# Nanobody substitutions against a Malvaceae TF-B3 domain

The surface covered by this nanobody consisted mainly of two stretches of a TF-B3 domain-containing protein from Malvaceae: a helix running into a proline-containing loop, and a second loop rich in glutamate. The structures and binding effects described here are plausible, but all were computed and none measured.

Target sequence: MTKAIVSKQLKTTDIEKRLTIPSKSLKYFPPLDGNHVVQFKARDESGHHWKFQIYTRKGKRYLKPVLTKGWREFVCTKELTIGDKVEFYMEEKEQGEAMYSVRVFRAVRIFGRIVAYVLDHKSS

Starting nanobody: EVQLVESGGGLVQPGGSLRLSCAASGRTSSIFIMGWFRQAPGKGRELVASIFVGTGRTYYPDSVEGRFTISRDNAKRMVYLQMNSLRAEDTAVYYCAATNGVSIRTDVSYWGQGTQVTVSS

Predicted complex (target, then binder):
Amino acid sequence: MTKAIVSKQLKTTDIEKRLTIPSKSLKYFPPLDGNHVVQFKARDESGHHWKFQIYTRKGKRYLKPVLTKGWREFVCTKELTIGDKVEFYMEEKEQGEAMYSVRVFRAVRIFGRIVAYVLDHKSS
Amino acid sequence: EVQLVESGGGLVQPGGSLRLSCAASGRTSSIFIMGWFRQAPGKGRELVASIFVGTGRTYYPDSVEGRFTISRDNAKRMVYLQMNSLRAEDTAVYYCAATNGVSIRTDVSYWGQGTQVTVSS
């Protein structure tokens, strides 16, 4: 079982704009280099492939990296809402390959408090 | 652009050891995975070791596991292959390789010129 390289409970800005991800997660992706961007593909639970872009601002190297391109489409297609959780995974497969996947977890609430997450298998 | 230069090949007896070196120059900060391939006469190139630059995780096929060790020195921009307990079947041209992408097996961005390793008594 691989460990999540990004695990984030979605906030307003994540839903409305872009997903902020931890700087420590960058080591699992090809280097951003002088272009400040890297693209990667991730497979969801239904087998659909998504193309995402990680961006950081040049000159402020330690600013939080974000997913930009592809993220808004993913949010709309998966109907993500505040409080849902998204997790990205990377497998360092034998023979020198990195493969990425993404999972969506829906928040379960009792009296407004999130008490559990349910893995979403919804294909959209 | 990245240039890779191998060294350390040569003639060695069965059971012996060699250490190959790969010097990387140019825009090396773009590299995600590095590795060593080998090509024996009449055969295709075969990945024998790889290392993820960010995590340091390594991979070896069964044919060399326990005998070969890949390592890197990022400060010196060097990647090494320590080969122990060498066998005649390890005779091949060894290539250093690097990729900016996610698969060194299918998406090599840069190759070195190769260094000959010959295991013979």
């Amino acid at each position: 079982m691989t460990k999540a390289i990004v695990s984030k409970q979605l906030k307003t800005t994540d839903i409305e704009k872009r997903l902020t991800i931890p700087s420590k997660s960058l080591k699992y992706f090809p280097p951003l280099d002088g272009n400040h961007v890297v693209q990667f593909k991730a497979r969801d639970e239904s087998g659909h492939h998504w193309k995402f872009q990680i961006y950081t601002r040049k000159g402020k190297r330690y600013l939080k990296p974000v997913l930009t391109k592809g993220w808004r489409e993913f949010v709309c297609t998966k109907e993500l809402t505040i409080g849902d959780k998204v997790e990205f995974y990377m497998e360092e497969k034998e023979q020198g390959e990195a493969m990425y996947s993404v999972r969506v977890f829906r928040a379960v609430r009792i009296f407004g408090r999130i008490v559990a997450y349910v893995l979403d298998h919804k294909s959209s | 652009e990245v240039q890779l230069v191998e060294s350390g090949g040569g003639l060695v007896q069965p059971g012996g050891s060699l250490r190959l070196s790969c010097a990387a120059s140019g825009r090396t900060s773009s590299i995600f995975i590095m590795g060593w391939f080998r090509q024996a006469p009449g055969k295709g190139r075969e990945l024998v070791a790889s290392i993820f630059v960010g995590t340091g995780r390594t991979y070896y096929p069964d044919s060399v596991e326990g005998r070969f060790t890949i390592s890197r020195d990022n400060a010196k921009r060097m990647v090494y292959l320590q080969m122990n307990s060498l066998r005649a079947e390890d005779t091949a041209v060894y290539y250093c390789a690097a990729t900016n992408g996610v698969s060194i097996r299918t998406d090599v961005s840069y190759w070195g010129q190769g260094t000959q390793v010959t295991v013979s008594s």

Residues are numbered sequentially along each chain, without an antibody numbering scheme. Every substitution was in the nanobody and was made on the best design so far.

## Y59->W + R105->S

Y59 in CDR2 and R105 in CDR3 both lay against target Q95, and R105 formed a salt bridge with target E97. Computed binding went up, making this the best design so far. W59 touched target E94 and Q95, S105 hydrogen-bonded to the Q95 backbone, and binder S30 reached target D33. Together these may have outweighed the lost salt bridge.

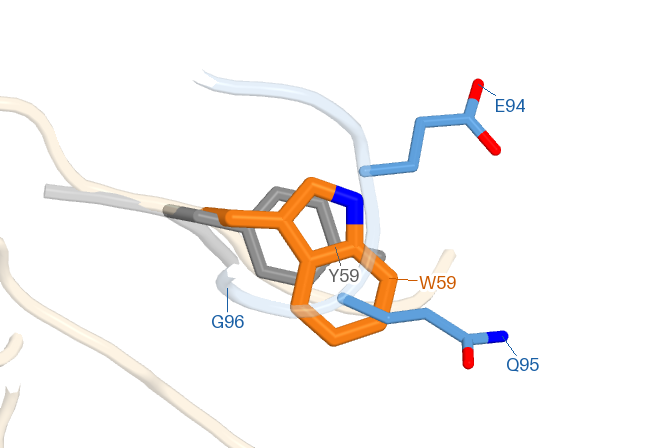
Y59->W beside target E94, Q95 and G96, with the old side chain gray, the new one orange and the target blue. These views use one predicted model apiece and draw its polar contacts as dashes; some don't hold up in repeat predictions, and the text doesn't count them.

## S30->P + S105->K

S30 in CDR1 touched target D33, while S105 held the backbone of target Q95. The pair was predicted to weaken binding. P30 met target P31 and K105 hydrogen-bonded to Q95, but binder R27 and S29 lost their bonds to D33. Proline's rigidity may have repositioned CDR1.

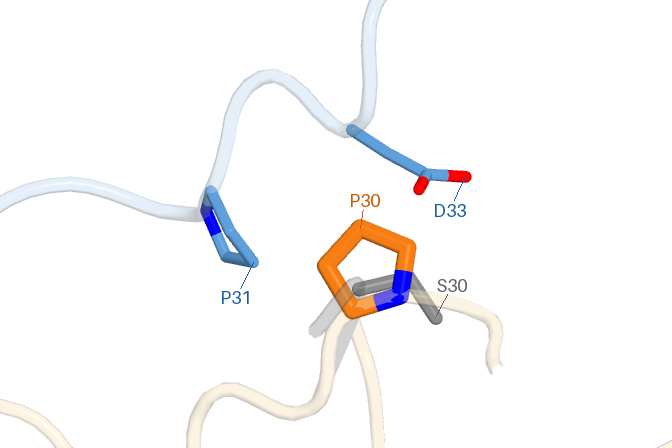
S30->P with target P31 and D33.

## F32->I + I33->S

In CDR1, F32 nestled among target Y28, F29, P30, P31 and A98, whereas I33 only grazed target G96. Computed binding fell sharply, and no reliable pose emerged. Losing the ring from that nonpolar patch was a likely cause, though S33 could have contributed.

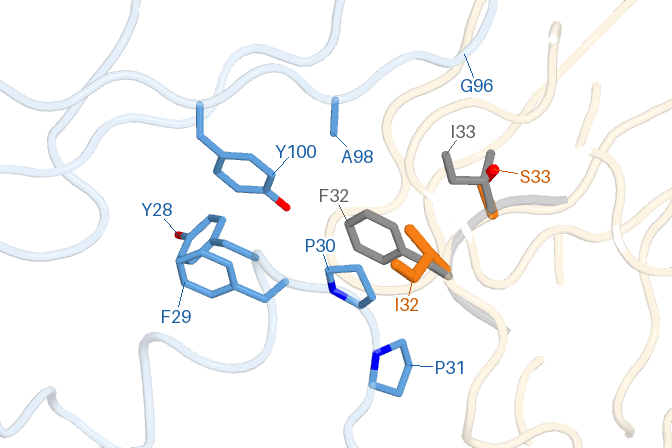
F32->I + I33->S near target Y28 through P31, G96 and A98.

## S29->R + V102->F

S29 in CDR1 hydrogen-bonded to target D33. V102 in CDR3 touched target P30 and made a backbone hydrogen bond with target A98. This design was predicted to bind more tightly, and both substitutions were carried forward. F102 kept those contacts and reached target F40 and Y100, while R29 merely brushed target P31 and D33. The added aromatic packing seemed the likelier contributor, although neither change was tested alone.

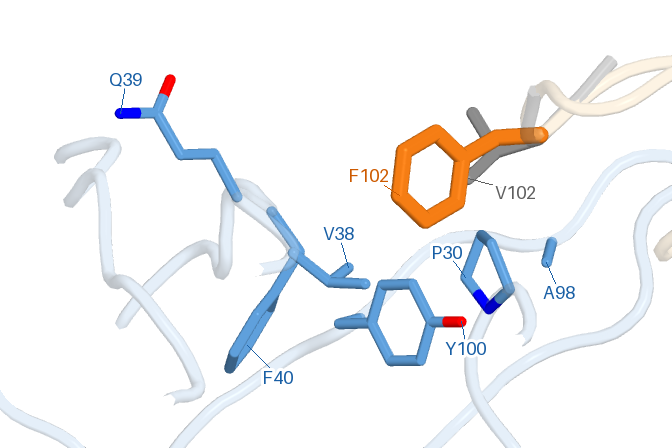
V102->F among target P30, F40, A98 and Y100.

## F52->G + I104->F

F52 in CDR2 rested on target E92, G96, E97 and A98, and I104 in CDR3 bonded backbone to backbone with G96. The modelled interface deteriorated badly, leaving no trustworthy pose. Glycine may have left a cavity, or F104 may have crowded the same loop.

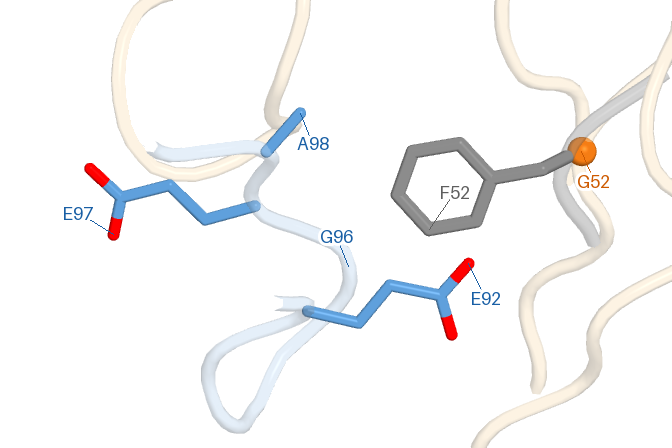
F52->G facing target E92, G96, E97 and A98.

## F52->H + W59->N

F52 covered the target's glutamate-rich loop, and W59 leaned on its E94 and Q95. The substitutions were predicted to diminish binding greatly, and the binder could not be placed with confidence. Two large rings had become smaller, more polar groups, probably costing packing.

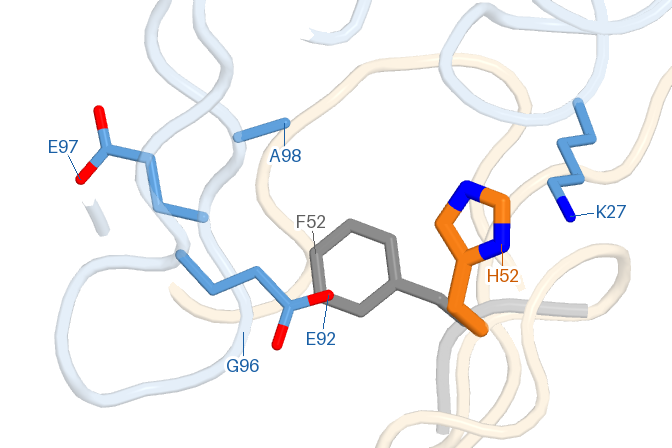
F52->H near target E92, G96, E97 and A98.

## F102->T + I104->T

F102 contacted target P30, F40 and Y100, and I104 lay on target G96. Computed binding dropped steeply, with no dependable pose. Threonine could in principle keep both backbone hydrogen bonds, so lost nonpolar surface was a plausible explanation.

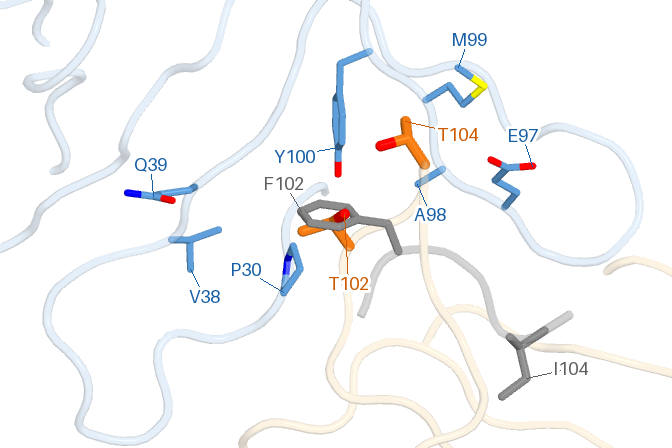
F102->T + I104->T near target P30, E97, A98 and Y100.

## V53->T

V53 in CDR2 had no consistent contact with the target. Threonine was predicted to strengthen binding, giving a new best design so far. T53 made no steady contact either, but its neighbor F52 now reached target M90. A subtle shift of CDR2 was one possible reason.

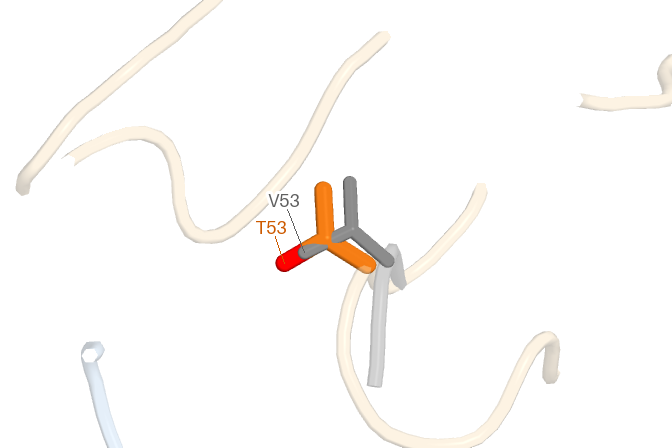
V53->T, with no target residue near enough to draw.

## F32->M + W59->N

F32 filled the patch around target P30, and W59 rested on target Q95. This design was predicted to bind far more weakly and had no convincing pose. Flexible methionine may have been a poor stand-in for a flat ring, but N59 confounded that reading.

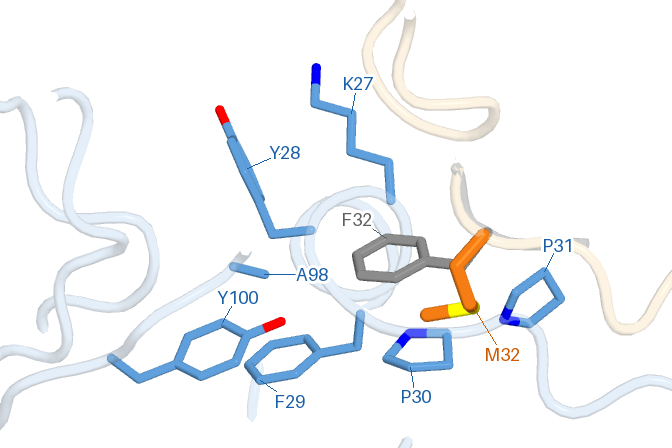
F32->M beside target Y28 through P31 and A98.

## F32->G

F32 spanned target Y28 through P31 and A98. Computed binding went down dramatically, and no pose was reliable. As a lone substitution, this tied the loss to position 32, presumably through missing packing and a looser backbone.

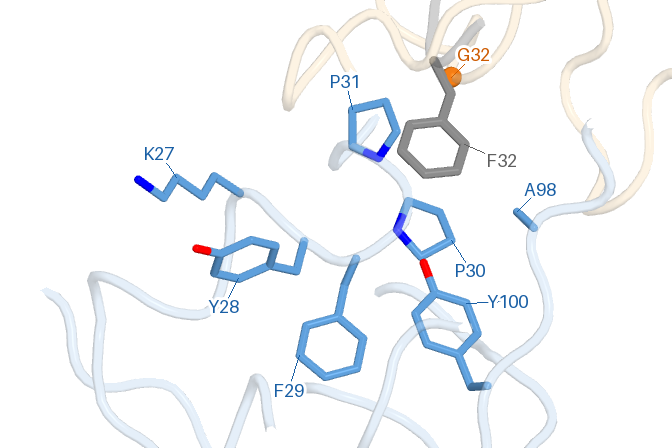
F32->G opposite target Y28 through P31 and A98.

## I33->V + W59->Y

I33 skimmed target G96, and W59 touched target Q95. The modelled interface deteriorated. V33 still skimmed G96, while Y59 contacted target E92, K93 and E94 and hydrogen-bonded to the E92 backbone. Binder T55 and S105 also gained hydrogen bonds, but F52 lost target M90, which may have mattered more.

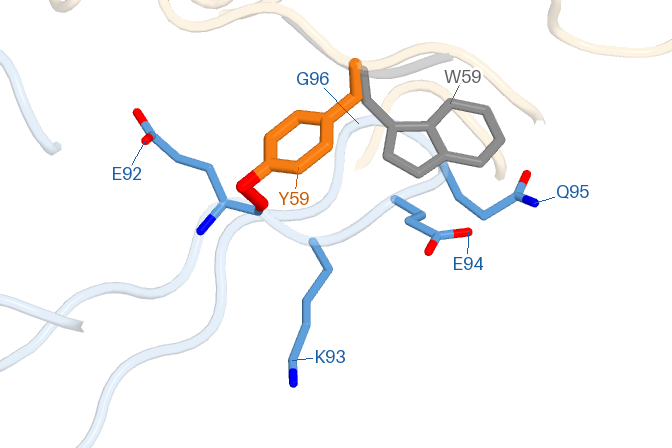
W59->Y alongside target E92 through G96.

## F52->L + N100->D

F52 lay against target M90, E97 and A98, while binder N100 in CDR3 hardly touched target P30. A large drop in binding was predicted, without a credible pose. Leucine may have filled the space poorly, or aspartate may have been unwelcome on this acidic surface.

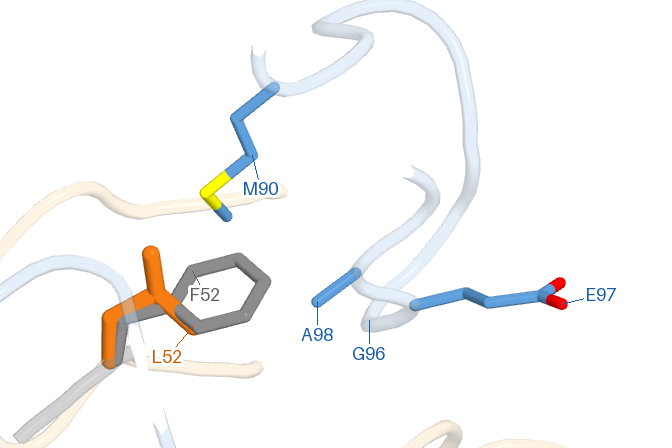
F52->L near target M90, G96, E97 and A98.

## W59->T + F102->W

W59 sat on target Q95, and F102 on target P30, F40 and Y100. Computed binding went down. W102 kept the backbone bond to target A98 but lost that packing, perhaps through excess bulk. T59 touched target E92 through E94, binder D62 came near the like-charged E94, and F52 lost target M90.

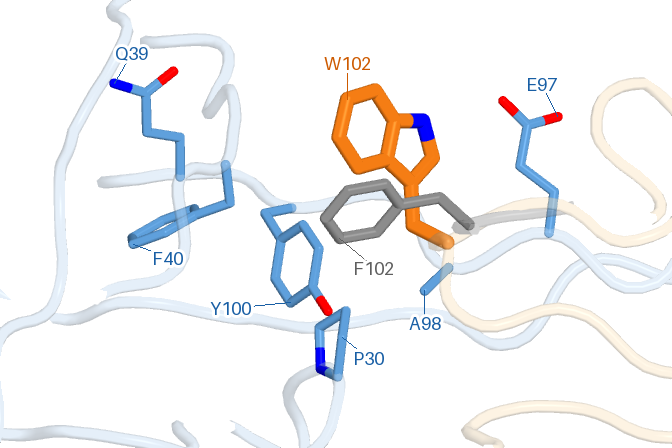
F102->W near target P30, F40, A98 and Y100.

## F32->N + S103->T

F32 occupied the target's proline-lined patch, and S103 in CDR3 touched target E97. These changes were predicted to weaken binding severely, and the pose became uncertain. A polar amide probably suited the patch poorly, though T103's share was unknown.

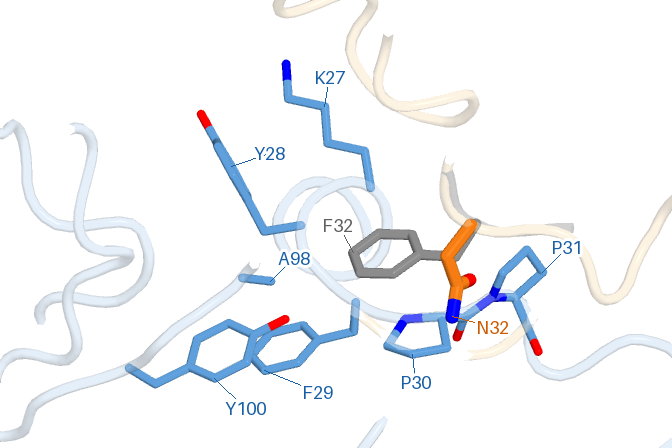
F32->N facing target Y28 through P31 and A98.

## T53->I + T55->S

In CDR2, T53 made no steady contact, while T55 touched target K27 and Y28. The design was predicted to bind more weakly. I53 stayed off the target, S55 kept only Y28, and binder R57 gained contacts with target Y28 and M90. Losing threonine's methyl at 55 or its hydroxyl at 53 could have been responsible.

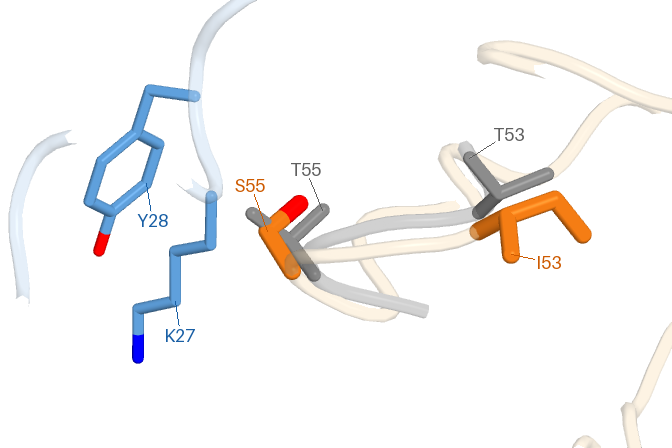
T53->I + T55->S beside target K27 and Y28.

## T55->M + F102->Y

T55 met the target helix at K27 and Y28, and F102 met target P30, F40 and Y100. The modelled interface deteriorated greatly, with no well-defined pose. Methionine's length or tyrosine's added hydroxyl may have been hard to accommodate.

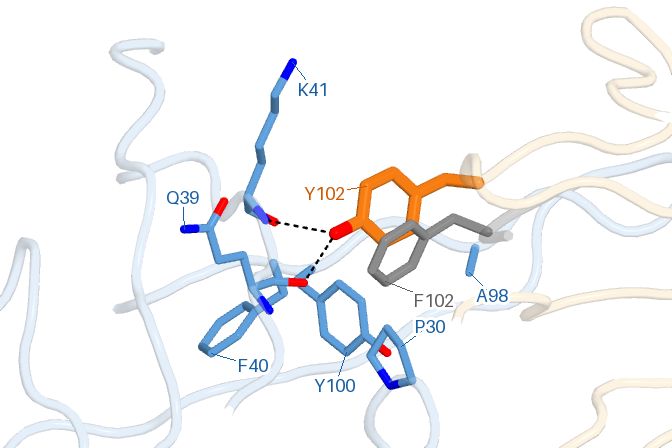
F102->Y near target P30, F40, K41 and Y100.

## S103->D

S103 lay against target E97. This single change was predicted to diminish binding sharply, and no reliable pose remained. Repulsion between aspartate and E97 was the simplest inference.

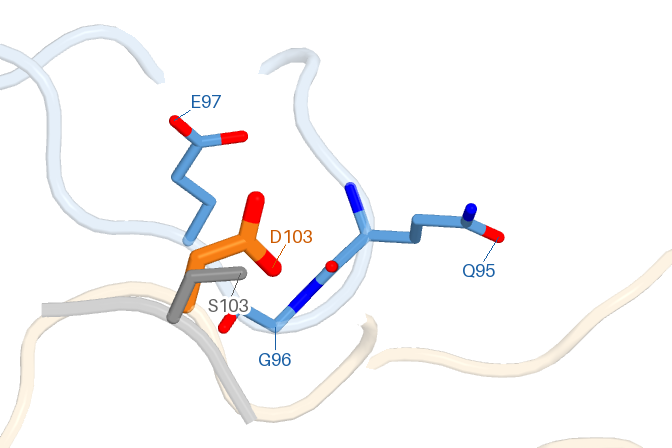
S103->D next to target Q95, G96 and E97.

## F52->W

F52 fitted against target M90, E97 and A98. Computed binding plunged, leaving the binder's placement unresolved. Since tryptophan is also aromatic, the site probably selected for size and shape.

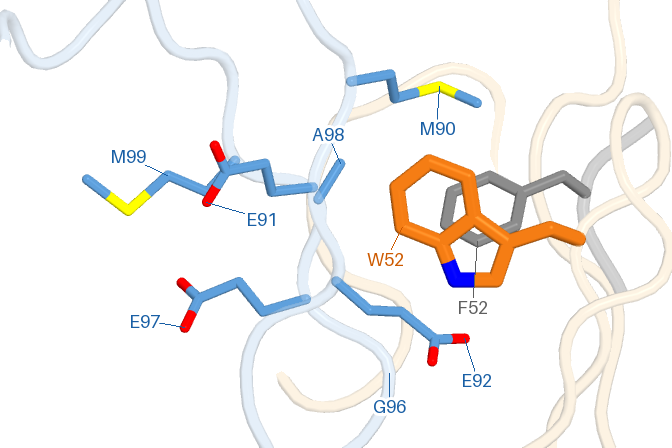
F52->W among target M90, E92, E97 and A98.

## The resulting nanobody

The best design overall carried S29->R + V53->T + Y59->W + V102->F + R105->S. It had a confidently modelled interface and was predicted to bind far more tightly than the start.

Final nanobody: EVQLVESGGGLVQPGGSLRLSCAASGRTRSIFIMGWFRQAPGKGRELVASIFTGTGRTWYPDSVEGRFTISRDNAKRMVYLQMNSLRAEDTAVYYCAATNGFSISTDVSYWGQGTQVTVSS

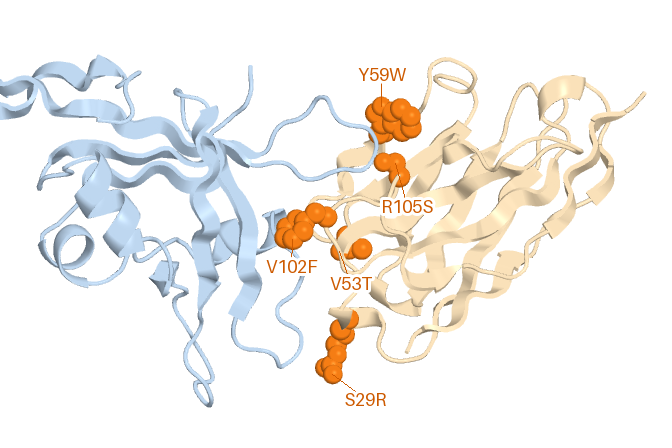
The final complex, with the target pale blue, the binder pale orange and side chains differing from the start as orange spheres.

## What the target asked of a binder

The predictions favored three binder phenylalanines: F32 on target Y28 through P31, F52 on target M90, E97 and A98, and F102 on target P30, F40 and Y100. Every design replacing one fared worse, although only F32->G and F52->W were tested alone.

Around that core, they favored a small, uncharged residue at binder 103, threonine at 53 and, less certainly, threonine at 55 and tryptophan at 59. Binder F102 and I104 made backbone hydrogen bonds to target A98 and G96, while binder R27 and R57 formed salt bridges with target D33 and E92.

The predictions argued against shrinking or enlarging the three rings, placing an acid beside target E97, and disturbing CDR1's hold on target D33. Extra hydrogen bonds at the rim did not ensure better computed binding when nonpolar packing was lost.